The starting design is a 93-residue minibinder that rests three helices and nearby loops against a bacterial DUF3786 domain-containing protein.

Target: MMERIKVNLDVIEAMLYYWQATSEKEKVGEAYLNDIASMPAMKLIYDEEFNEESVRRALSAISNREMFSGENKKEGRFWNNNMWMLEDLGYTDMMVTPLKTLNLKSLIGKLKNVENSSQYEEIEVAFVPDHLEIYRIVDNKLIVNFFRVKPSLYDESISIGEKDIMEFIEEKIIELLSEKTS

Starting design: MKKNFKAIDGNQDYLDELDLDDDASFAFLMLIQDAAMLSGIKPKEASEILLEIFEKGYKDVEEELEAVLKAFGLEGIDEKKREQIRELLKKIR

A model of the two together, with the target as the first chain:
Amino acid sequence: MMERIKVNLDVIEAMLYYWQATSEKEKVGEAYLNDIASMPAMKLIYDEEFNEESVRRALSAISNREMFSGENKKEGRFWNNNMWMLEDLGYTDMMVTPLKTLNLKSLIGKLKNVENSSQYEEIEVAFVPDHLEIYRIVDNKLIVNFFRVKPSLYDESISIGEKDIMEFIEEKIIELLSEKTS
Amino acid sequence: MKKNFKAIDGNQDYLDELDLDDDASFAFLMLIQDAAMLSGIKPKEASEILLEIFEKGYKDVEEELEAVLKAFGLEGIDEKKREQIRELLKKIR
Repeated sequence: MMERIKVNLDVIEAMLYYWQATSEKEKVGEAYLNDIASMPAMKLIYDEEFNEESVRRALSAISNREMFSGENKKEGRFWNNNMWMLEDLGYTDMMVTPLKTLNLKSLIGKLKNVENSSQYEEIEVAFVPDHLEIYRIVDNKLIVNFFRVKPSLYDESISIGEKDIMEFIEEKIIELLSEKTS
Repeated sequence: MKKNFKAIDGNQDYLDELDLDDDASFAFLMLIQDAAMLSGIKPKEASEILLEIFEKGYKDVEEELEAVLKAFGLEGIDEKKREQIRELLKKIR
């Protein structure tokens, strides 16, 4: 029976420190960059073209104000995404703040009537500084690309892919649950 | 440099809308980095300027190169840097 839908912002909170420090020209040590790259939610987006070293190299180049020698579109996209966060920390804060109070408890009731809703006791919705993808599904985890979150200029609403964030999450959790049907 | 053309939101859905193959996508990202770093402007602003130039649909890569260099105030860069930008534009086309 589905009992919990957890929001995981661990990586984003680590990235907020990085973006803030880098924007203020404060040094961010390589150990901190390696810690970010090794976080569990980050490991879910890696492949042969994009890995822990990709993250470390991009973040190091940005922090040192150096040209990033990316090798493919995934690395280039990751570099570009992170540079945008540094360009407007106020906008970045608008992206994060609504997520910190995101309450997914109401979705548990809505989703109990969905086929295979008892497949997982806990579902995790993790926000990650991804590259190309809008979202990914891995077992009981919905991985949302933080860079695709769009805050409203007029209220506390947030959207992704032209949908309200709550509608998007509900839809993708239904998709997540369908992947275990036989 | 034009500041009033299309504004790109804080998300990056626009890259998907360009419908570029992998090599062109990478070349575009590299061009954004070069334009921004050589001219001292933000990558988001560089992206907006480049998209306006691409919308004009230059058929001659040399005309496109000159438009890019003018838009970023880079007419005076050395030939090596000019050639690097030309090659990126060719890959994007």

Binder helix 1 lies against target R77, N81, W84 and R148. Helix 2 follows the target's E66–N72 loop and the helix after it, while helix 3 meets target W79, M83, W84 and E87. All structures and effects here come from computed models and their comparison, not from measurement. Each round mutates the template, the best design so far.

## Round 1: Q12H and K44I

Binder Q12 hydrogen-bonds to target N81 and, through its backbone, R77. Binder K44 touches target W84 and makes a backbone hydrogen bond to E87. Do Q12H and K44I improve or worsen modelled binding?

Prediction: They worsen it. H12 reaches target F147, but the hydrogen bonds to N81 and E87 disappear. Either loss could be responsible.

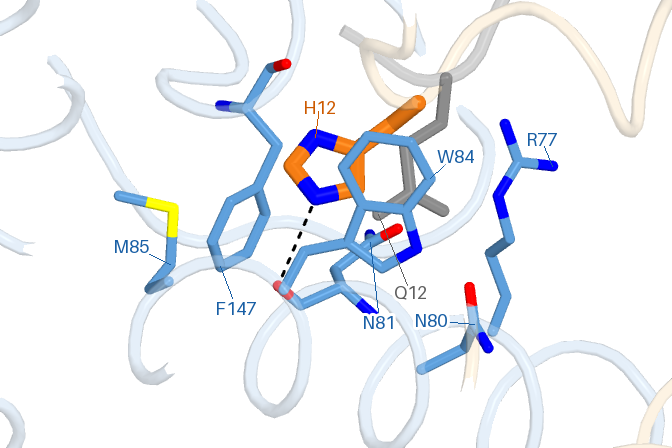
Q12H near target N81, W84 and F147, with the old side chain gray, the new one orange and target residues blue. Throughout, dashed lines are the polar contacts of just the one model drawn; only those that persist from model to model count as bonds in the text.

## Round 2: Y14M and S25Y

Binder Y14 rests on target W84, and binder S25 on target K73. Would you expect Y14M with S25Y to loosen the predicted hold?

Prediction: Yes, it loosens. Y25 adds a hydrogen bond to target R77, but M14 finds no lasting contact. Losing the aromatic pairing with W84 may outweigh the gain.

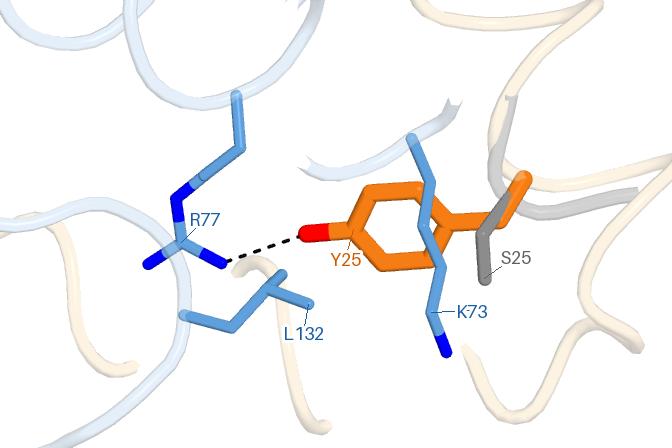
S25Y beside target K73 and R77.

## Round 3: Q12Y and Y14I

Binder Q12 and Y14 both touch target W84, and Q12 also bonds to N81 and R77. What do Q12Y and Y14I do to computed affinity?

Prediction: They reduce it. Y12 keeps only target W84, and I14 has no steady partner. Lost hydrogen bonds and lost ring packing are both plausible causes.

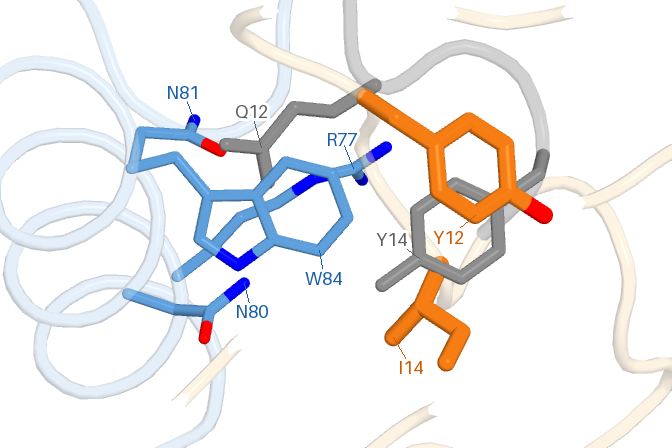
Q12Y and Y14I near target R77, N81 and W84.

## Round 4: Q12N

Binder Q12, with its contacts to target R77, N81 and W84, now changes alone. Is Q12N expected to be a stronger binder?

Prediction: No, it binds about as well, and the template stays. N12 keeps all three partners, suggesting that a shorter amide can do the same job.

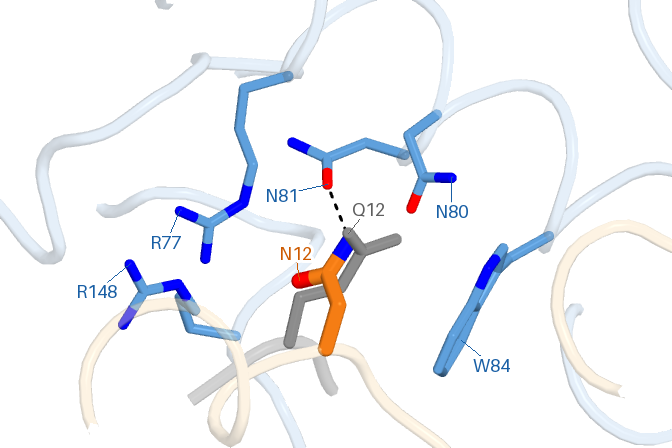
Q12N among target R77, N81 and W84.

## Round 5: A7K and K70E

Neither binder A7, in a loop, nor binder K70, in helix 4, steadily touches the target. How would you describe the impact of A7K and K70E on modelled binding?

Prediction: Positive, most likely, and both enter the template. Neither new residue makes a lasting contact, so the contacts do not explain the gain.

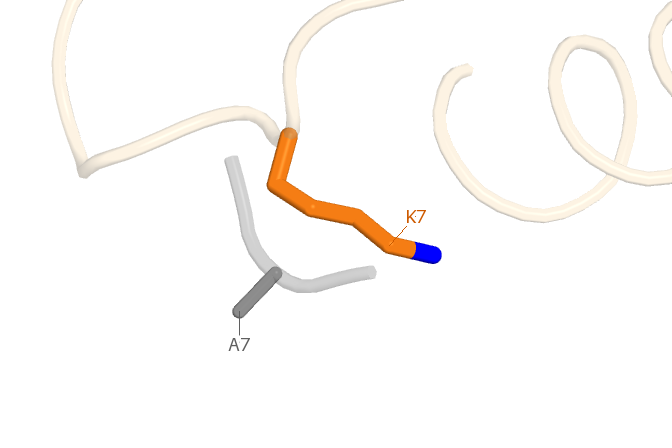
A7K, with the old binder overlaid on the new pose and no target residue near enough to draw.

## Round 6: N11I

Binder N11, in the loop before helix 1, touches target K150. Does N11I improve or worsen predicted binding?

Prediction: It worsens it greatly. I11 only grazes target N81, and binder Q12 loses target W84. A branched, nonpolar side chain may unsettle the entry to the helix.

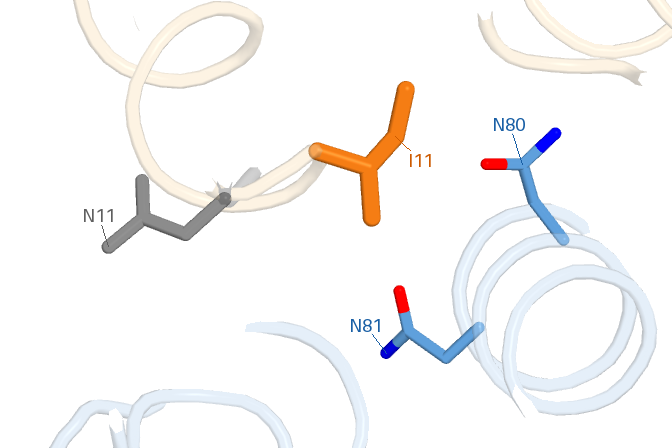
N11I near target N80 and N81, with the old binder overlaid on the new pose.

## Round 7: F26D

Binder F26, in helix 2, lies across target G70, E71, N72 and K73. Would you expect F26D to loosen the modelled hold?

Prediction: Yes, severely. No reliable pose emerges. Aspartate probably cannot replace the ring's broad surface, and it may be repelled by target E71.

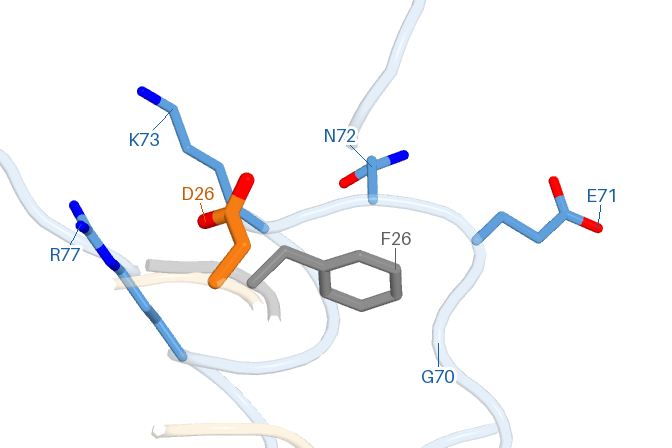
F26D beside target G70, E71, N72 and K73.

## Round 8: F26N

The binder's F26 ring, covering target G70 through K73, now gives way to an uncharged amide. What does F26N do to computed affinity?

Prediction: It reduces it sharply. N26 hydrogen-bonds to the backbone of target G70 and touches N72, but leaves E71 and K73. Since a neutral replacement also fails, lost packing is the likelier problem than charge alone.

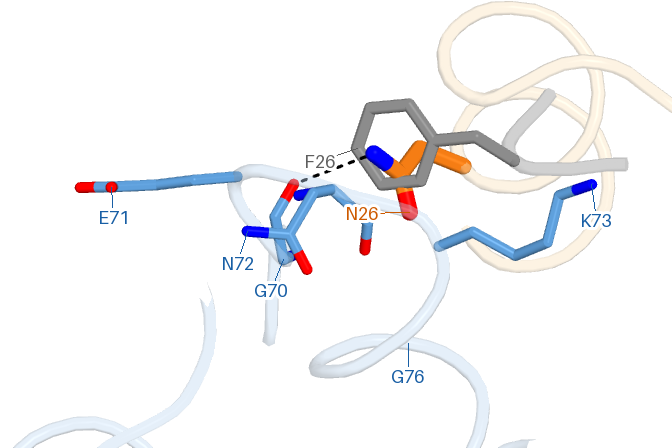
F26N beside target G70 through K73.

## Round 9: F26K and Q33I

Binder F26 covers target G70 through K73. Binder Q33 touches target M67, F68 and W79 and hydrogen-bonds to the F68 backbone. Is the variant with F26K and Q33I expected to bind more strongly?

Prediction: No, it is far weaker, with no dependable pose. Removing the ring may suffice to explain this. Isoleucine cannot make glutamine's hydrogen bond, but its share is unknown.

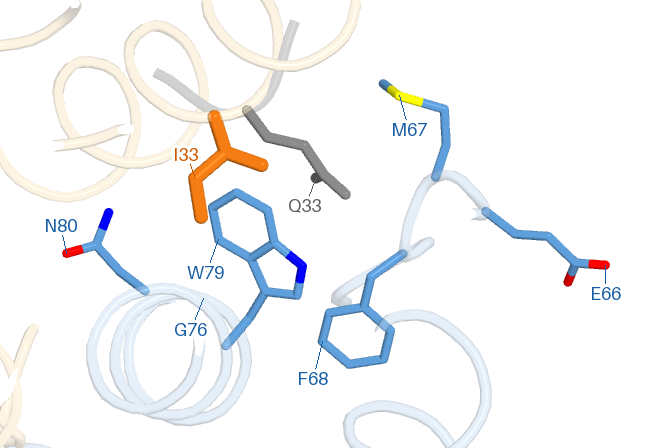
Q33I, overlaid on the template's pose, near target M67, F68 and W79.

## Round 10: N11Y

The binder's loop residue N11 sits against target K150. How would you describe the impact of N11Y on predicted binding?

Prediction: Negative, most likely. Y11 settles on target W84, while binder Q12 loses both W84 and its backbone bond to target R77. The ring seems to displace its neighbor.

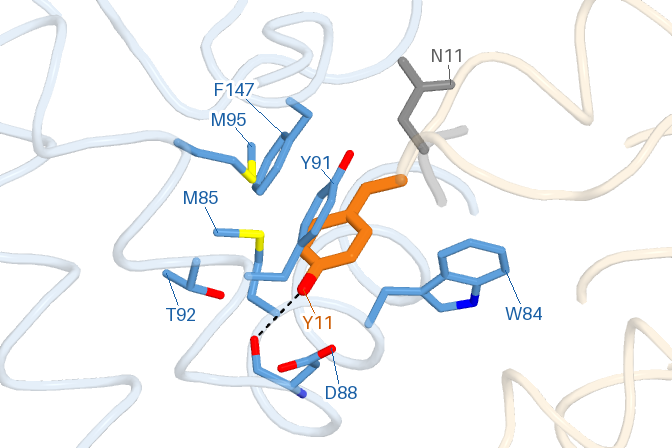
N11Y near target W84, Y91 and F147.

## Round 11: N11E

Binder N11 is neutral, and its target partner K150 is positive. Does N11E improve or worsen computed binding?

Prediction: It worsens it greatly. E11 touches K150 without forming a salt bridge, and binder I8 loses target W84. Each single replacement of N11 costs a neighbor its W84 contact, hinting that asparagine shapes this loop.

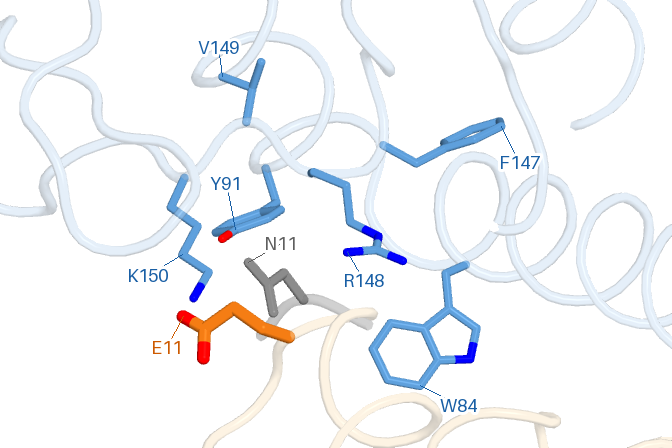
N11E near target W84, R148 and K150.

## Round 12: K44R

Binder K44, in helix 3, leans on target W84 and has a backbone bond to E87. Would you expect K44R to loosen the predicted hold?

Prediction: No, it tightens it, and R44 joins the template. The contacts are unchanged and offer no explanation, though arginine's flat, charged end may suit the tryptophan ring better.

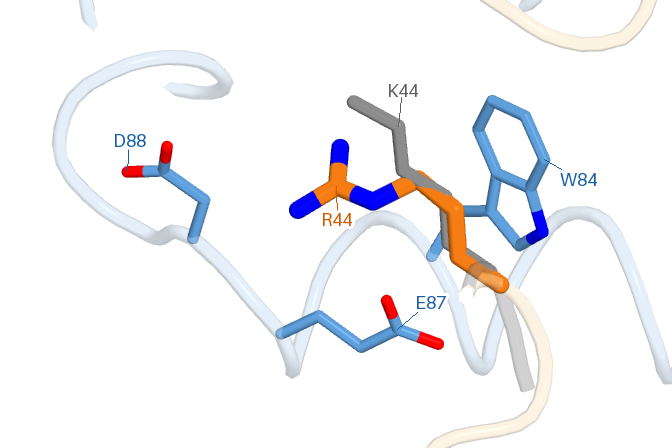
K44R beside target W84, E87 and D88.

## Round 13: N11L and L29M

In this template, binder N11 hydrogen-bonds to the backbone of target F147. Binder L29, in helix 2, nestles against target K73, G76, R77 and N80. What do N11L and L29M do to modelled affinity?

Prediction: They reduce it sharply, leaving no trustworthy pose. Leucine lacks asparagine's hydrogen-bonding amide, but either mutation could be at fault.

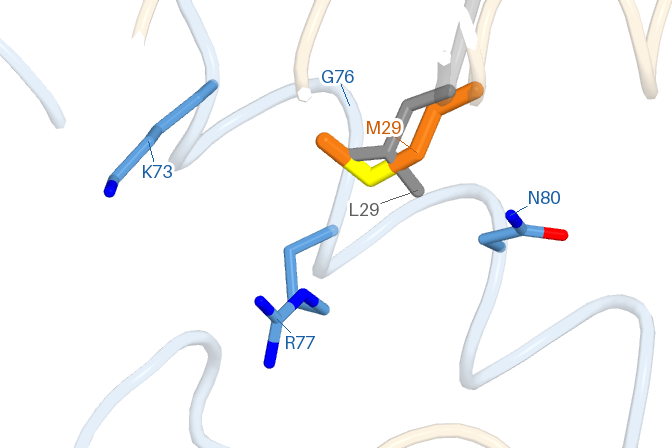
L29M among target K73, G76, R77 and N80.

## Round 14: D16W

Binder D16, in helix 1, forms salt bridges with target R77 and R148. Is D16W expected to be a stronger binder?

Prediction: No, it is much weaker. The binder shifts, W16 lies against target R148 and K150, and binder D13 also loses its bridge to R148. The carboxylate probably anchors the helix between the two arginines.

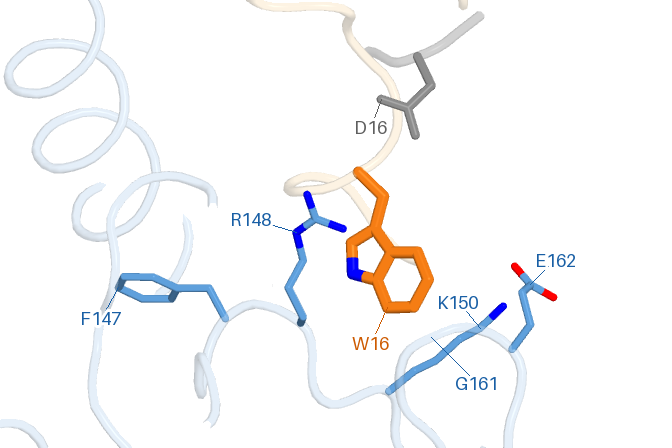
D16W near target R148 and K150, with the old binder overlaid on the new pose.

## Round 15: D13E

Binder D13, in helix 1, pairs its charge with target R148 and K150. How would you describe the impact of D13E on computed binding?

Prediction: Negative, most likely. E13 merely brushes target R148, K150 and G161. The charge is unchanged, so the extra length presumably spoils the salt-bridge geometry.

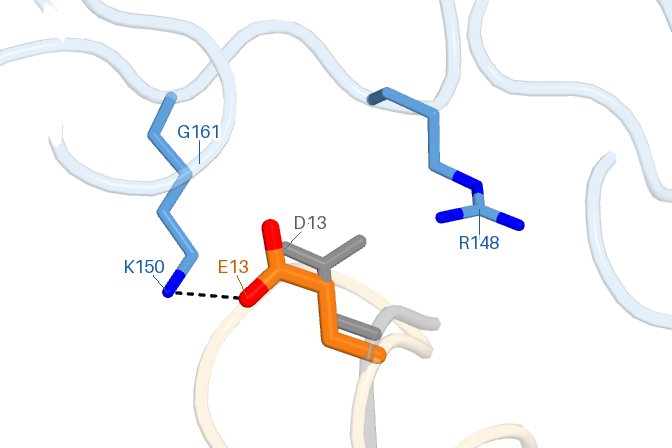
D13E beside target R148, K150 and G161.

## Round 16: L29M

Binder L29, touching target K73, G76, R77 and N80, now changes alone. Does L29M improve or worsen modelled binding?

Prediction: It worsens it greatly. M29 retains only target G76 and N80. In this template, the unbranched side chain appears to fill the site less well.

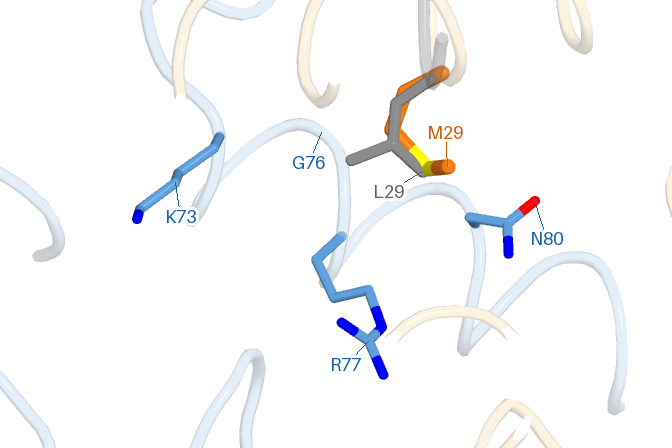
L29M beside target K73, G76, R77 and N80.

## Round 17: P43A

Binder P43 begins helix 3 and contacts target W79, M83 and E87. Would you expect P43A to loosen the computed hold?

Prediction: No, it tightens it, and A43 joins the template. Alanine trades that packing for a backbone hydrogen bond to target E87. Proline has no backbone NH to donate, which may explain the gain.

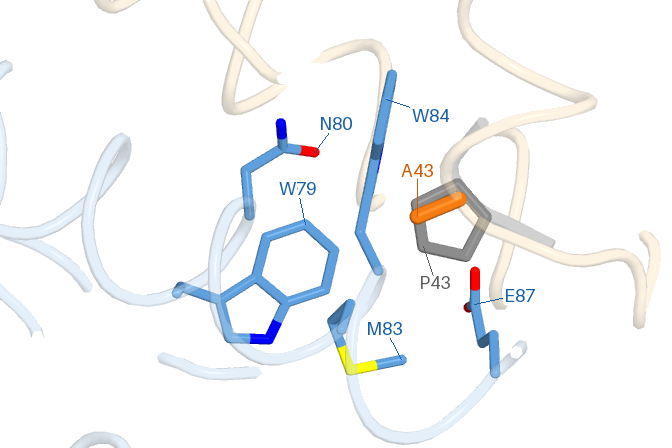
P43A near target W79, M83 and E87.

## Round 18: L29M with A43 present

Binder L29 now touches target G76, R77 and N80. What does L29M do to predicted affinity in this template?

Prediction: It leaves it about the same, and L29 stays. M29 keeps all three partners, including the R77 contact lost in round 16. Methionine's cost seems to depend on the surrounding design.

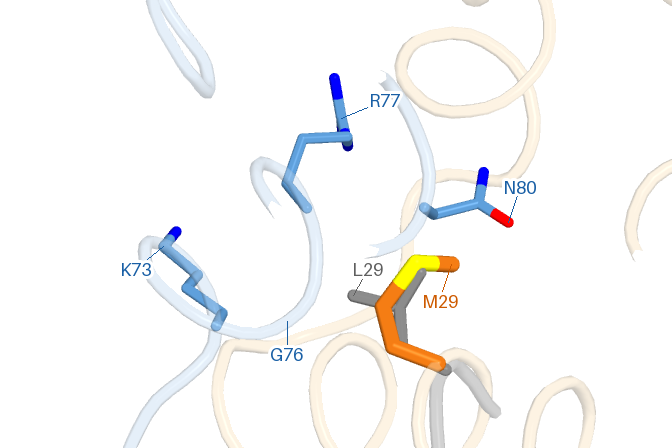
L29M near target K73, G76, R77 and N80.

## What the predictions favor

The best design carries A7K, P43A, K44R and K70E, and is predicted to bind far better than the start.

Final design: MKKNFKKIDGNQDYLDELDLDDDASFAFLMLIQDAAMLSGIKAREASEILLEIFEKGYKDVEEELEAVLEAFGLEGIDEKKREQIRELLKKIR

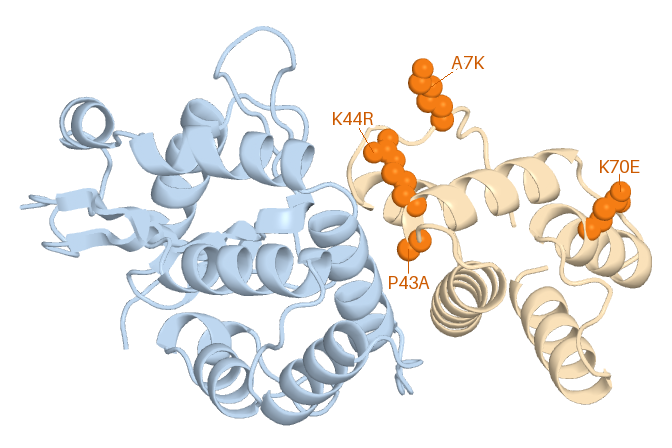
The final complex, with the target pale blue, the binder pale orange and side chains that differ from the start as orange spheres.

In and before binder helix 1, the predictions favor asparagine at 11, an amide at 12 facing target N81, and aspartates at 13 and 16 for the positive patch of target R77, R148 and K150. In helix 2, they favor phenylalanine at 26 across target G70 through K73, with leucine the safer choice at 29. In helix 3, they favor alanine at 43, whose backbone can bond to target E87, and arginine at 44 against target W84. Binder Y14 and Q33 look worth keeping, as do K7 and E70, although none is tested alone.

The models argue against replacing N11, putting small polar residues at 26, lengthening the acid at 13, or exchanging the charge at 16 for bulk.